Side-chain changes in an antibody Fv designed against a DUF1768 protein

The target is a bacterial DUF1768 domain-containing protein.

Target sequence: MGTIYFYKVNEDYGCFSNFSPHPFVLDGKRWPTSEHYFQAQKFFPTTPEYAEQIRLTLSPMKAANMGRSRKHPIRSDWEEQKDIVMKKAVLAKFQTHKDIRDTLISTGESILVEKTTSDFYWGCGRDGTGLNKLGLILMEIRANLK

Starting Fv, numbered sequentially along each chain: VH: QVQLQHSGGGLEQPGGSLRISCAASGFTFRIYLMSWVRQAPGKGLQWVSTILTFDGETHYADSVRGRFTVSRDTSKNMVYLQMNSLRVEDTALYYCVKEGYGFDFWGQGTLVTVSS VL: DIQMTQSPATLSVSPGETVTLSCRASQSISLNLAWYRHKAGQAPMILVSGASFRASGAPARFSGSGYGTEFTLTITSLQSEDFAVYYCLQDNLDTITFGQGTKVEVK

Modelled complex:
């Protein structure tokens, strides 16, 4: 029982962050982080070369910045698909790496919360009122991996 | 095998113009980013510009913005750097660099010398 | 633009020693920091990305740490190939900024 907050990649439970360097194979391609997958899927299939350029970058920060670009159209169904896309990426990441999978299972029944300041959708936000969708996805995956 | 072949270096006067080129082969040109990185004599590495080869989007270091223009020709797999209003501090060995997971392949460089 | 400042400029050490190199960003770059080793006559080699994550193929003796504006690279038990110039680098798409480099040379 309890709440575990996660945020920085270099802290305890930092492997829950989408920036953690835990590569995986999904859709027949290697992804350096779940952030790369999430951002690239905004542009597939409408602008597949741009999605590939995102996948081939080194830094999840650069991937995130490229994913913010609106020079290229994002997929029209993005708002309906973004949770599914995030879940696919996070599941593949934790299925691939035993050490972080064991860390996730070790949290037992604790509530997992992404500690964010401005992101009220994926994390808790500054005042703790955010939807914490990434935390919810992690807890769902944890239950299914047992 | 990845190859990056340089051309177009040389000597120029301050205020002059010069174009340097890089011919790429051995990889899918349209899906990688290409950069110019330079090293002045006795100095460290300095990023100059990046072009996203897919759509031609460009980025520049402040020291060259407004003076240099990076471009590409996807039919010839070429990257170009047009250098205008040259200054003595632009004297350097200029590398064409492929970006995959980091700066993963570097050309041999071409020397640009700006002196009066 | 973001400025990257490395220290020291030059470090004279013997093989087998442990050294720590520093890099400071003019504004927060969170964990968006990479370290490269540049040996004369060779292409630079990436050692660390994300401030603390050793790159694939980089020797285990390299480790990084830091967050925000202050970062370090530690090299344990220096080998002959480690006498080189080291660069920190940030890349946020809009700009790419190298530090000015730290030269590690044999004493």
């Amino acid at each position: 029982m309890g709440t575990i907050y996660f945020y920085k990649v270099n802290e305890d439970y930092g492997c829950f962050s989408n920036f953690s360097p835990h590569p995986f194979v999904l859709d027949g391609k290697r992804w350096p982080t779940s952030e790369h997958y999430f951002q690239a899927q905004k542009f597939f299939p409408t602008t597949p070369e741009y999605a590939e350029q995102i996948r081939l970058t080194l830094s999840p920060m650069k991937a995130a910045n490229m994913g913010r670009s609106r020079k290229h159209p994002i997929r029209s169904d993005w708002e309906e698909q973004k949770d599914i896309v995030m879940k696919k990426a996070v599941l593949a990441k934790f299925q691939t790496h035993k050490d972080i999978r064991d860390t996730l299972i070790s949290t037992g029944e604790s509530i997992l919360v992404e500690k964010t300041t401005s992101d009220f959708y994926w994390g808790c936000g500054r005042d703790g009122t955010g939807l914490n969708k990434l935390g919810l996805i992690l807890m769902e995956i944890r239950a299914n991996l047992k | 095998q990845v190859q990056l072949q340089h051309s177009g270096g040389g000597l120029e006067q301050p205020g002059g113009s010069l174009r340097i080129s890089c011919a790429a082969s051995g990889f899918t040109f349209r899906i990688y980013l290409m950069s110019w990185v330079r090293q002045a004599p006795g100095k460290g590495l300095q990023w100059v510009s990046t072009i996203l080869t897919f759509d031609g989007e460009t980025h520049y270091a402040d020291s060259v913005r407004g003076r240099f223009t990076v471009s590409r020709d996807t039919s010839k797999n070429m990257v170009y750097l047009q250098m205008n209003s040259l200054r003595v501090e632009d004297t350097a060995l200029y590398y064409c660099v492929k970006e995959g997971y980091g700066f993963d392949f570097w050309g041999q460089g071409t020397l640009v010398t700006v002196s009066s | 633009d973001i400025q990257m400042t490395q220290s020291p400029a030059t470090l004279s050490v013997s093989p087998g020693e442990t050294v720590t190199l520093s890099c400071r960003a003019s504004q927060s770059i969170s964990l968006n920091l990479a370290w490269y080793r540049h040996k004369a006559g060779q292409a630079p080699m990436i050692l660390v990305s994300g401030a603390s994550f050793r790159a694939s193929g980089a020797p285990a003796r390299f480790s990084g740490s830091g967050y925000g504006t202050e970062f370090t690279l530690t090299i344990t038990s220096l080998q002959s190939e480690d006498f080189a110039v080291y660069y920190c680098l940030q890349d946020n798409l809009d700009t790419i900024t190298f530090g000015q480099g730290t030269k590690v040379e044999v004493k």

Every structure and binding outcome described here comes from prediction rather than measurement.

The first variant changes heavy isoleucine 31 to leucine and heavy tyrosine 32 to methionine, both in CDR-H1. Predicted affinity falls. Both original residues rest against target Leu56. Heavy Leu31 keeps target Glu49 and Glu52 but loses that leucine, which heavy Met32 only grazes. Poorer cover of this hydrophobic side chain may explain the loss, and the starting design remains the incumbent.

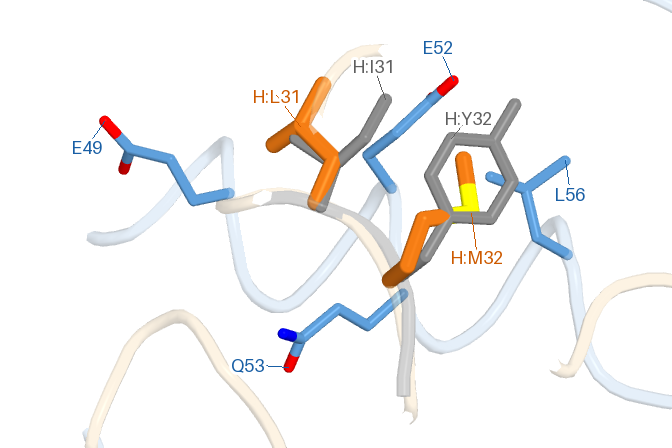
Heavy isoleucine 31 to leucine and tyrosine 32 to methionine, with old side chains gray, new ones orange and target Glu49, Glu52, Gln53 and Leu56 blue. Throughout, dashed lines are the polar contacts of just the one model drawn; the description keeps to bonds found in a majority of the models.

Changing light asparagine 32 to alanine, in CDR-L1, is predicted to improve binding greatly. The asparagine hydrogen-bonds to target Ser59 and touches Met61, whereas alanine lies against target Leu58 and Ser59. Elsewhere, heavy Arg30 gains a backbone hydrogen bond to target Gln53, light Leu31 moves from target Val9 to Pro21, and heavy Glu99 loses its salt bridge to target Lys62. These scattered shifts suggest that removing the amide lets the Fv settle differently. This variant becomes the incumbent.

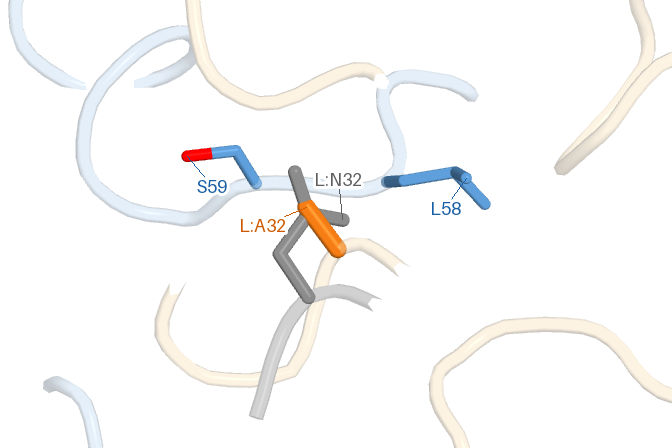
Light asparagine 32 to alanine, with the designs superposed, beside target Leu58 and Ser59.

With heavy tyrosine 101 changed to valine in CDR-H3, the modelled interface deteriorates sharply. The tyrosine contacts target Arg30, Pro32, Thr57 and Leu58, and shares a main-chain hydrogen bond with target Leu56. The variant cannot be placed reliably on the target, plausibly because a short, branched side chain cannot span this surface.

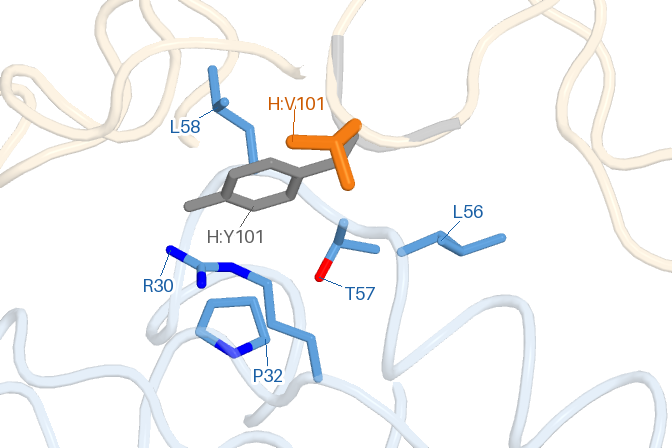
Heavy tyrosine 101 to valine, among target Arg30, Pro32, Leu56, Thr57 and Leu58.

The next variant pairs heavy glycine 102 to glutamate in CDR-H3 with light leucine 93 to arginine in CDR-L3. Predicted affinity falls steeply. Where glycine only brushes target Leu58, glutamate forms a salt bridge with target Arg30. Light position 93, however, gives up packing against target Met61 and a backbone hydrogen bond to Lys62, and brings a positive charge near target Arg68. Repulsion may contribute, although neither change is tested alone.

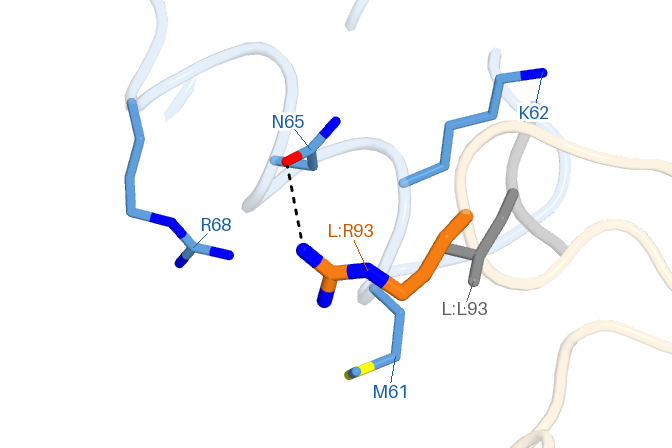
Light leucine 93 to arginine, near target Met61, Lys62, Asn65 and Arg68.

Heavy glycine 102 to arginine, together with light leucine 31 to alanine in CDR-L1, is predicted to impair binding severely. No dependable binding arrangement emerges. Alanine presumably sacrifices the leucine's contacts with target Pro21 and Pro60, while arginine may crowd the space beside target Leu58.

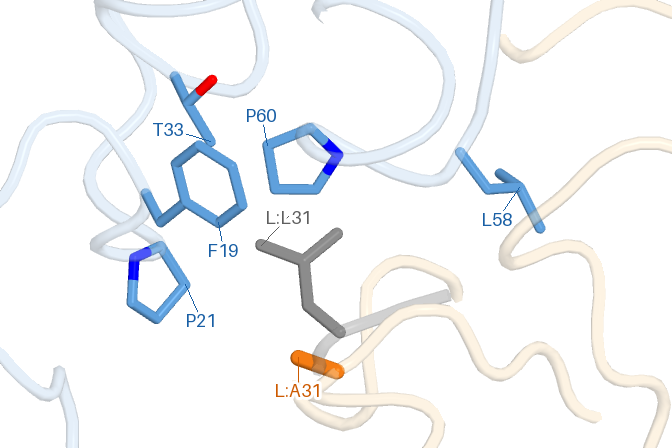
Light leucine 31 to alanine, with the designs superposed, near target Phe19, Pro21 and Pro60.

When light serine 30 becomes threonine in CDR-L1 and light glycine 50 becomes alanine in CDR-L2, the modelled interface deteriorates. Both positions stay in marginal contact, the former mainly with target Ser59 and Pro60 and the latter with target Leu58. The added methyl groups appear to offer little, and heavy Arg30 loses its backbone hydrogen bond to target Gln53.

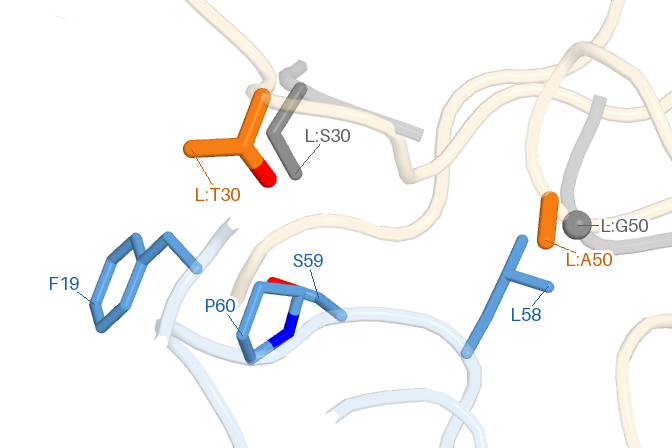
Light serine 30 to threonine and glycine 50 to alanine, with target Phe19, Leu58, Ser59 and Pro60.

Light serine 30 is next changed to glycine, and predicted affinity falls. Its faint contacts with target Ser59 and Pro60 disappear, and light Ala32 and Asp91 both lose their packing against target Leu58. Since neither variant replacing this serine helps, it may support the shape of the loop.

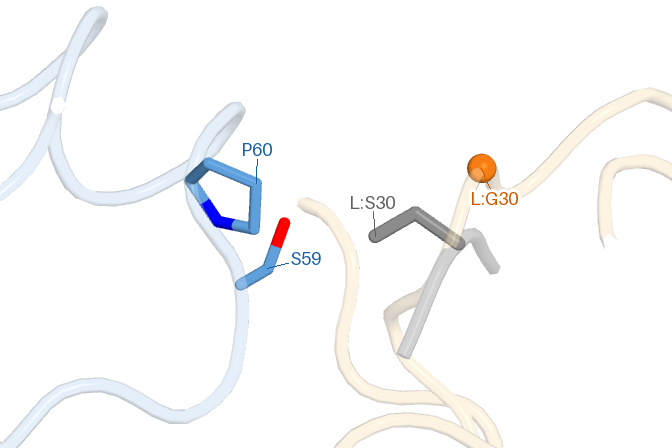
Light serine 30 to glycine, beside target Ser59 and Pro60.

Combining heavy phenylalanine 54 to valine in CDR-H2 with light alanine 34 to proline in CDR-L1 improves the modelled interface. Valine retains target Glu49, Tyr50 and His72 and exchanges Thr47 for Gln53. Proline presses against target Leu58, which alanine scarcely reaches. Heavy Tyr32 and Thr53 also gain hydrogen bonds to target Gln53, suggesting a closer fit along that helix. Either change could be responsible, and both pass into the new incumbent.

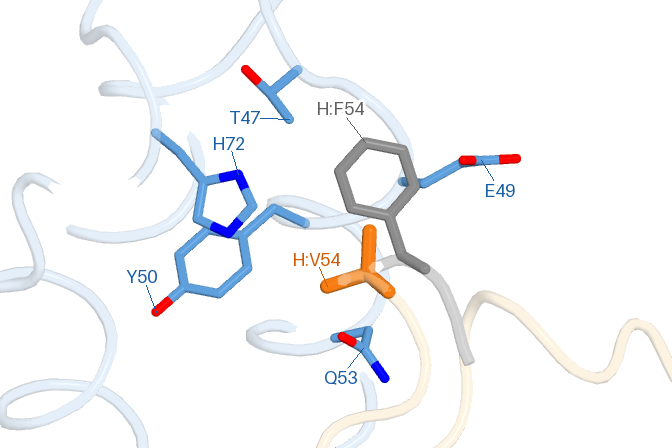
Heavy phenylalanine 54 to valine, with target Thr47, Glu49, Tyr50, Gln53 and His72.

Changing both heavy tyrosine 101 and light alanine 32 to tryptophan leaves predicted affinity about level. Heavy Trp101 preserves the contacts with target Pro32 and Leu56, including the main-chain hydrogen bond. Light Trp32 extends beyond target Pro21, the alanine's partner, to Thr33, Leu58, Ser59 and Pro60. Losses elsewhere, including the backbone hydrogen bond from light Asp91 to target Ser59, may offset the added packing. The incumbent stays.

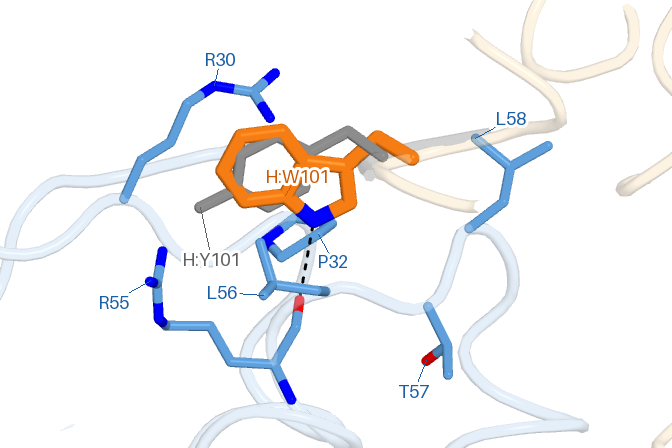
Heavy tyrosine 101 to tryptophan, among target Arg30, Pro32, Arg55, Leu56 and Leu58.

Heavy leucine 33 to asparagine in CDR-H1 is paired with light serine 49 to phenylalanine in the framework. Predicted affinity falls sharply, and the bound arrangement becomes uncertain. The leucine lies against target Gln53, while the serine just reaches target Leu58. Lost nonpolar packing or crowding by the new ring could account for the result.

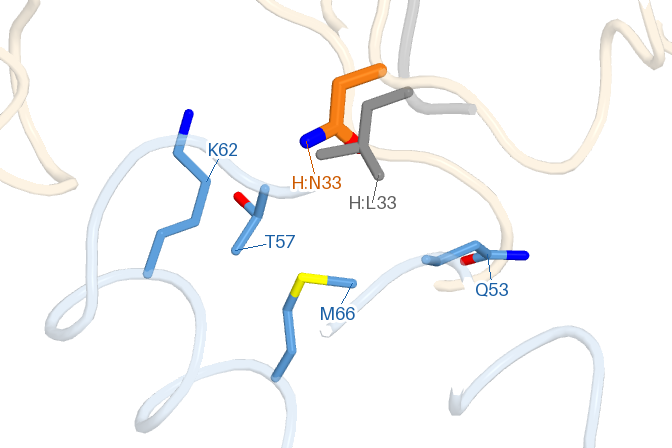
Heavy leucine 33 to asparagine, near target Gln53, Thr57, Lys62 and Met66.

Heavy tyrosine 101 to glutamate, with light asparagine 92 to leucine in CDR-L3, is predicted to impair binding greatly. Glutamate forms a salt bridge with target Arg30 but forfeits the tyrosine's packing against target Pro32 and Leu56 and its hydrogen bonds to Arg30, Arg55 and Leu56. Light Leu92 keeps target Met61 but loses the backbone hydrogen bond to Asn65. A charge pair seems a poor substitute for these interactions.

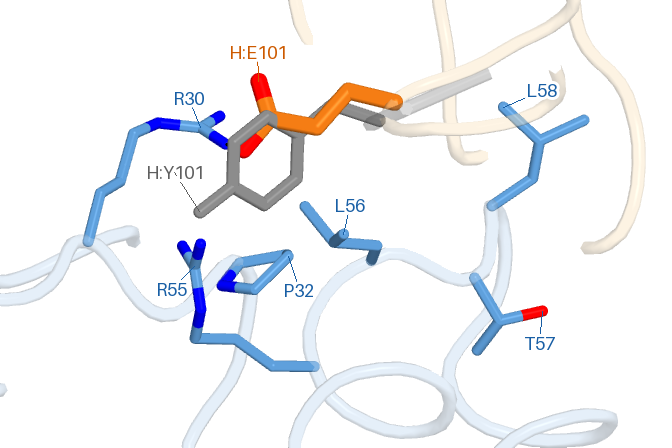
Heavy tyrosine 101 to glutamate, with target Arg30, Pro32, Arg55 and Leu56.

With heavy tyrosine 101 and light proline 34 both changed to phenylalanine, the modelled interface deteriorates. Heavy Phe101 keeps the ring packing and main-chain bond but, lacking a hydroxyl, loses the hydrogen bonds to target Arg55 and the Arg30 backbone. Light Phe34 touches target Ser59 as well as Leu58. The cost may lie in the missing hydroxyl or in the extra bulk on the light chain.

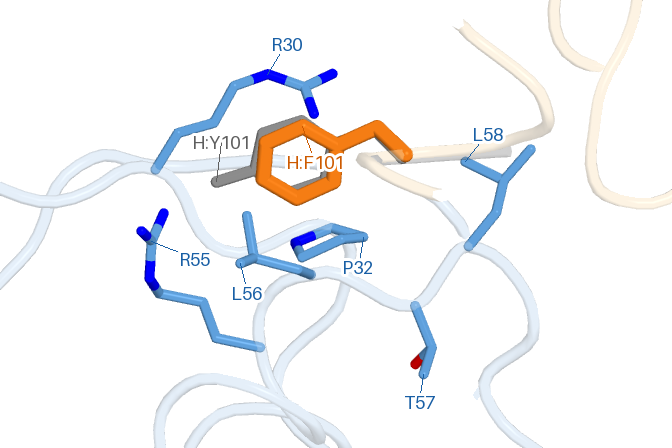
Heavy tyrosine 101 to phenylalanine, beside target Arg30, Pro32, Arg55 and Leu56.

Another variant changes heavy arginine 30 to tyrosine in CDR-H1 and heavy aspartate 55 to threonine in CDR-H2. Predicted affinity falls. Tyrosine still touches target Glu49 but cannot form the arginine's salt bridge, and threonine meets target Tyr50 and His72 without the aspartate's hydrogen bond to the histidine. Heavy Glu57 also loses its salt bridge to target Lys71. New packing by heavy Leu52 apparently fails to compensate.

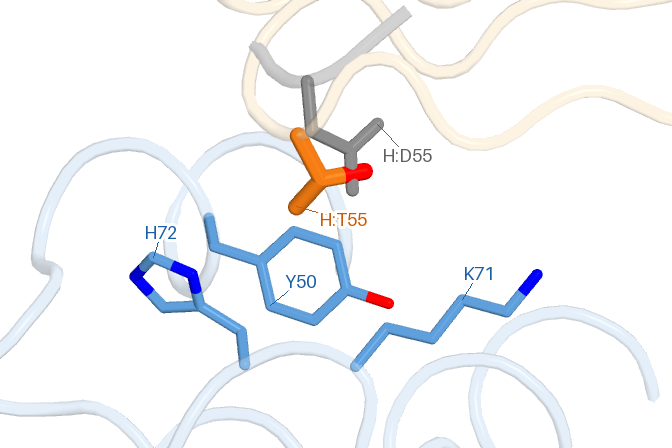
Heavy aspartate 55 to threonine, near target Tyr50, Lys71 and His72.

Light serine 28 to tyrosine in CDR-L1 and light aspartate 91 to glutamine in CDR-L3 together make the modelled interface deteriorate severely. The serine grazes target Lys8, and tyrosine finds no stable partner. Glutamine touches target Leu58 but lacks the aspartate's salt bridge to Lys62 and backbone hydrogen bond to Ser59. Heavy Glu99 loses its bridge to the same lysine, so the loss of both acidic partners is a likely cause.

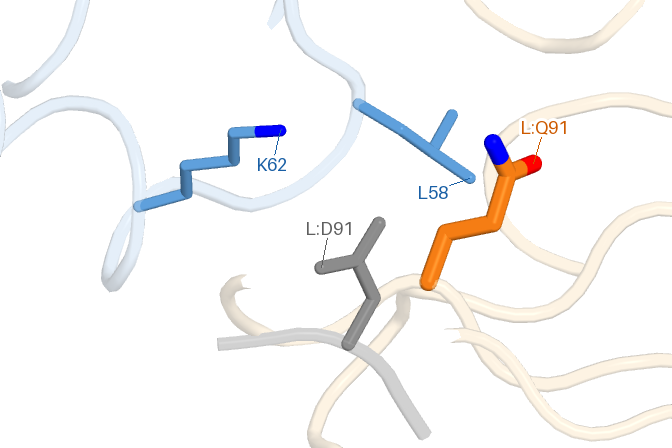
Light aspartate 91 to glutamine, with target Leu58 and Lys62.

When heavy valine 54 becomes leucine and light asparagine 92 becomes glutamine, predicted affinity rises. Leucine contacts the same target residues as valine: Glu49, Tyr50, Gln53 and His72. Glutamine likewise retains target Met61 and the backbone hydrogen bond to Asn65, while heavy Tyr32 loses its backbone bond to target Gln53. The contacts do not explain the gain. This variant becomes the incumbent.

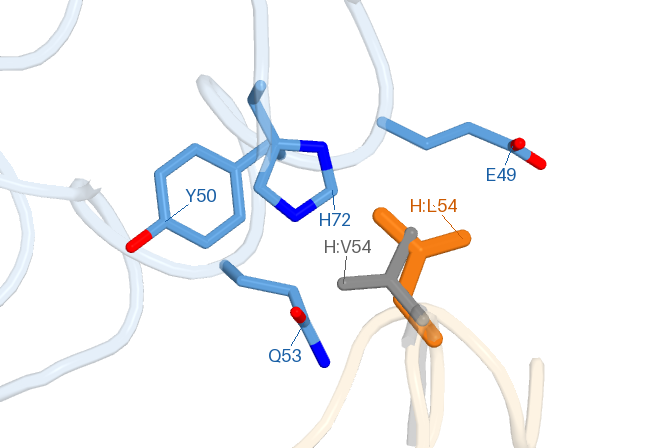
Heavy valine 54 to leucine, among target Glu49, Tyr50, Gln53 and His72.

That incumbent is the best design overall, with a confidently modelled interface and predicted binding far better than at the start. Its new residues are heavy Leu54 and light Ala32, Pro34 and Gln92.

Final Fv: VH: QVQLQHSGGGLEQPGGSLRISCAASGFTFRIYLMSWVRQAPGKGLQWVSTILTLDGETHYADSVRGRFTVSRDTSKNMVYLQMNSLRVEDTALYYCVKEGYGFDFWGQGTLVTVSS VL: DIQMTQSPATLSVSPGETVTLSCRASQSISLALPWYRHKAGQAPMILVSGASFRASGAPARFSGSGYGTEFTLTITSLQSEDFAVYYCLQDQLDTITFGQGTKVEVK

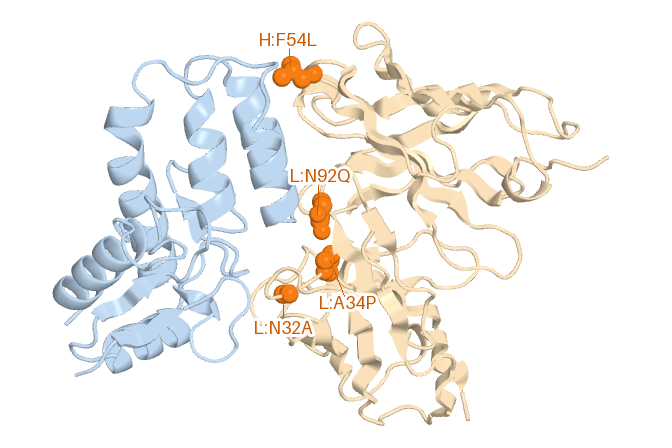
The final complex, with the target pale blue, the binder pale orange and side chains that differ from the start as orange spheres.

On the heavy chain, the predictions favor an aromatic residue capable of hydrogen bonding at position 101, facing target Arg30, Pro32, Arg55 and Leu56. Tyrosine serves, and tryptophan appears tolerated. They also favor aliphatic residues at heavy 31, 33 and 54 along the target helix from Glu49 to Leu56. Charged partners appear worth keeping: light Asp91 and heavy Glu99 for target Lys62, heavy Arg30 for target Glu49, and heavy Asp55 for target His72.

On the light chain, alanine in place of asparagine at position 32 is the only gain traced to a single change. Light Pro34 against target Leu58 and light Gln92 against target Met61 are each favored as part of a pair. The predictions argue against valine or glutamate at heavy 101 and, on evidence from paired changes, against long charged residues at heavy 102, a positive charge at light 93, or loss of the acid at light 91.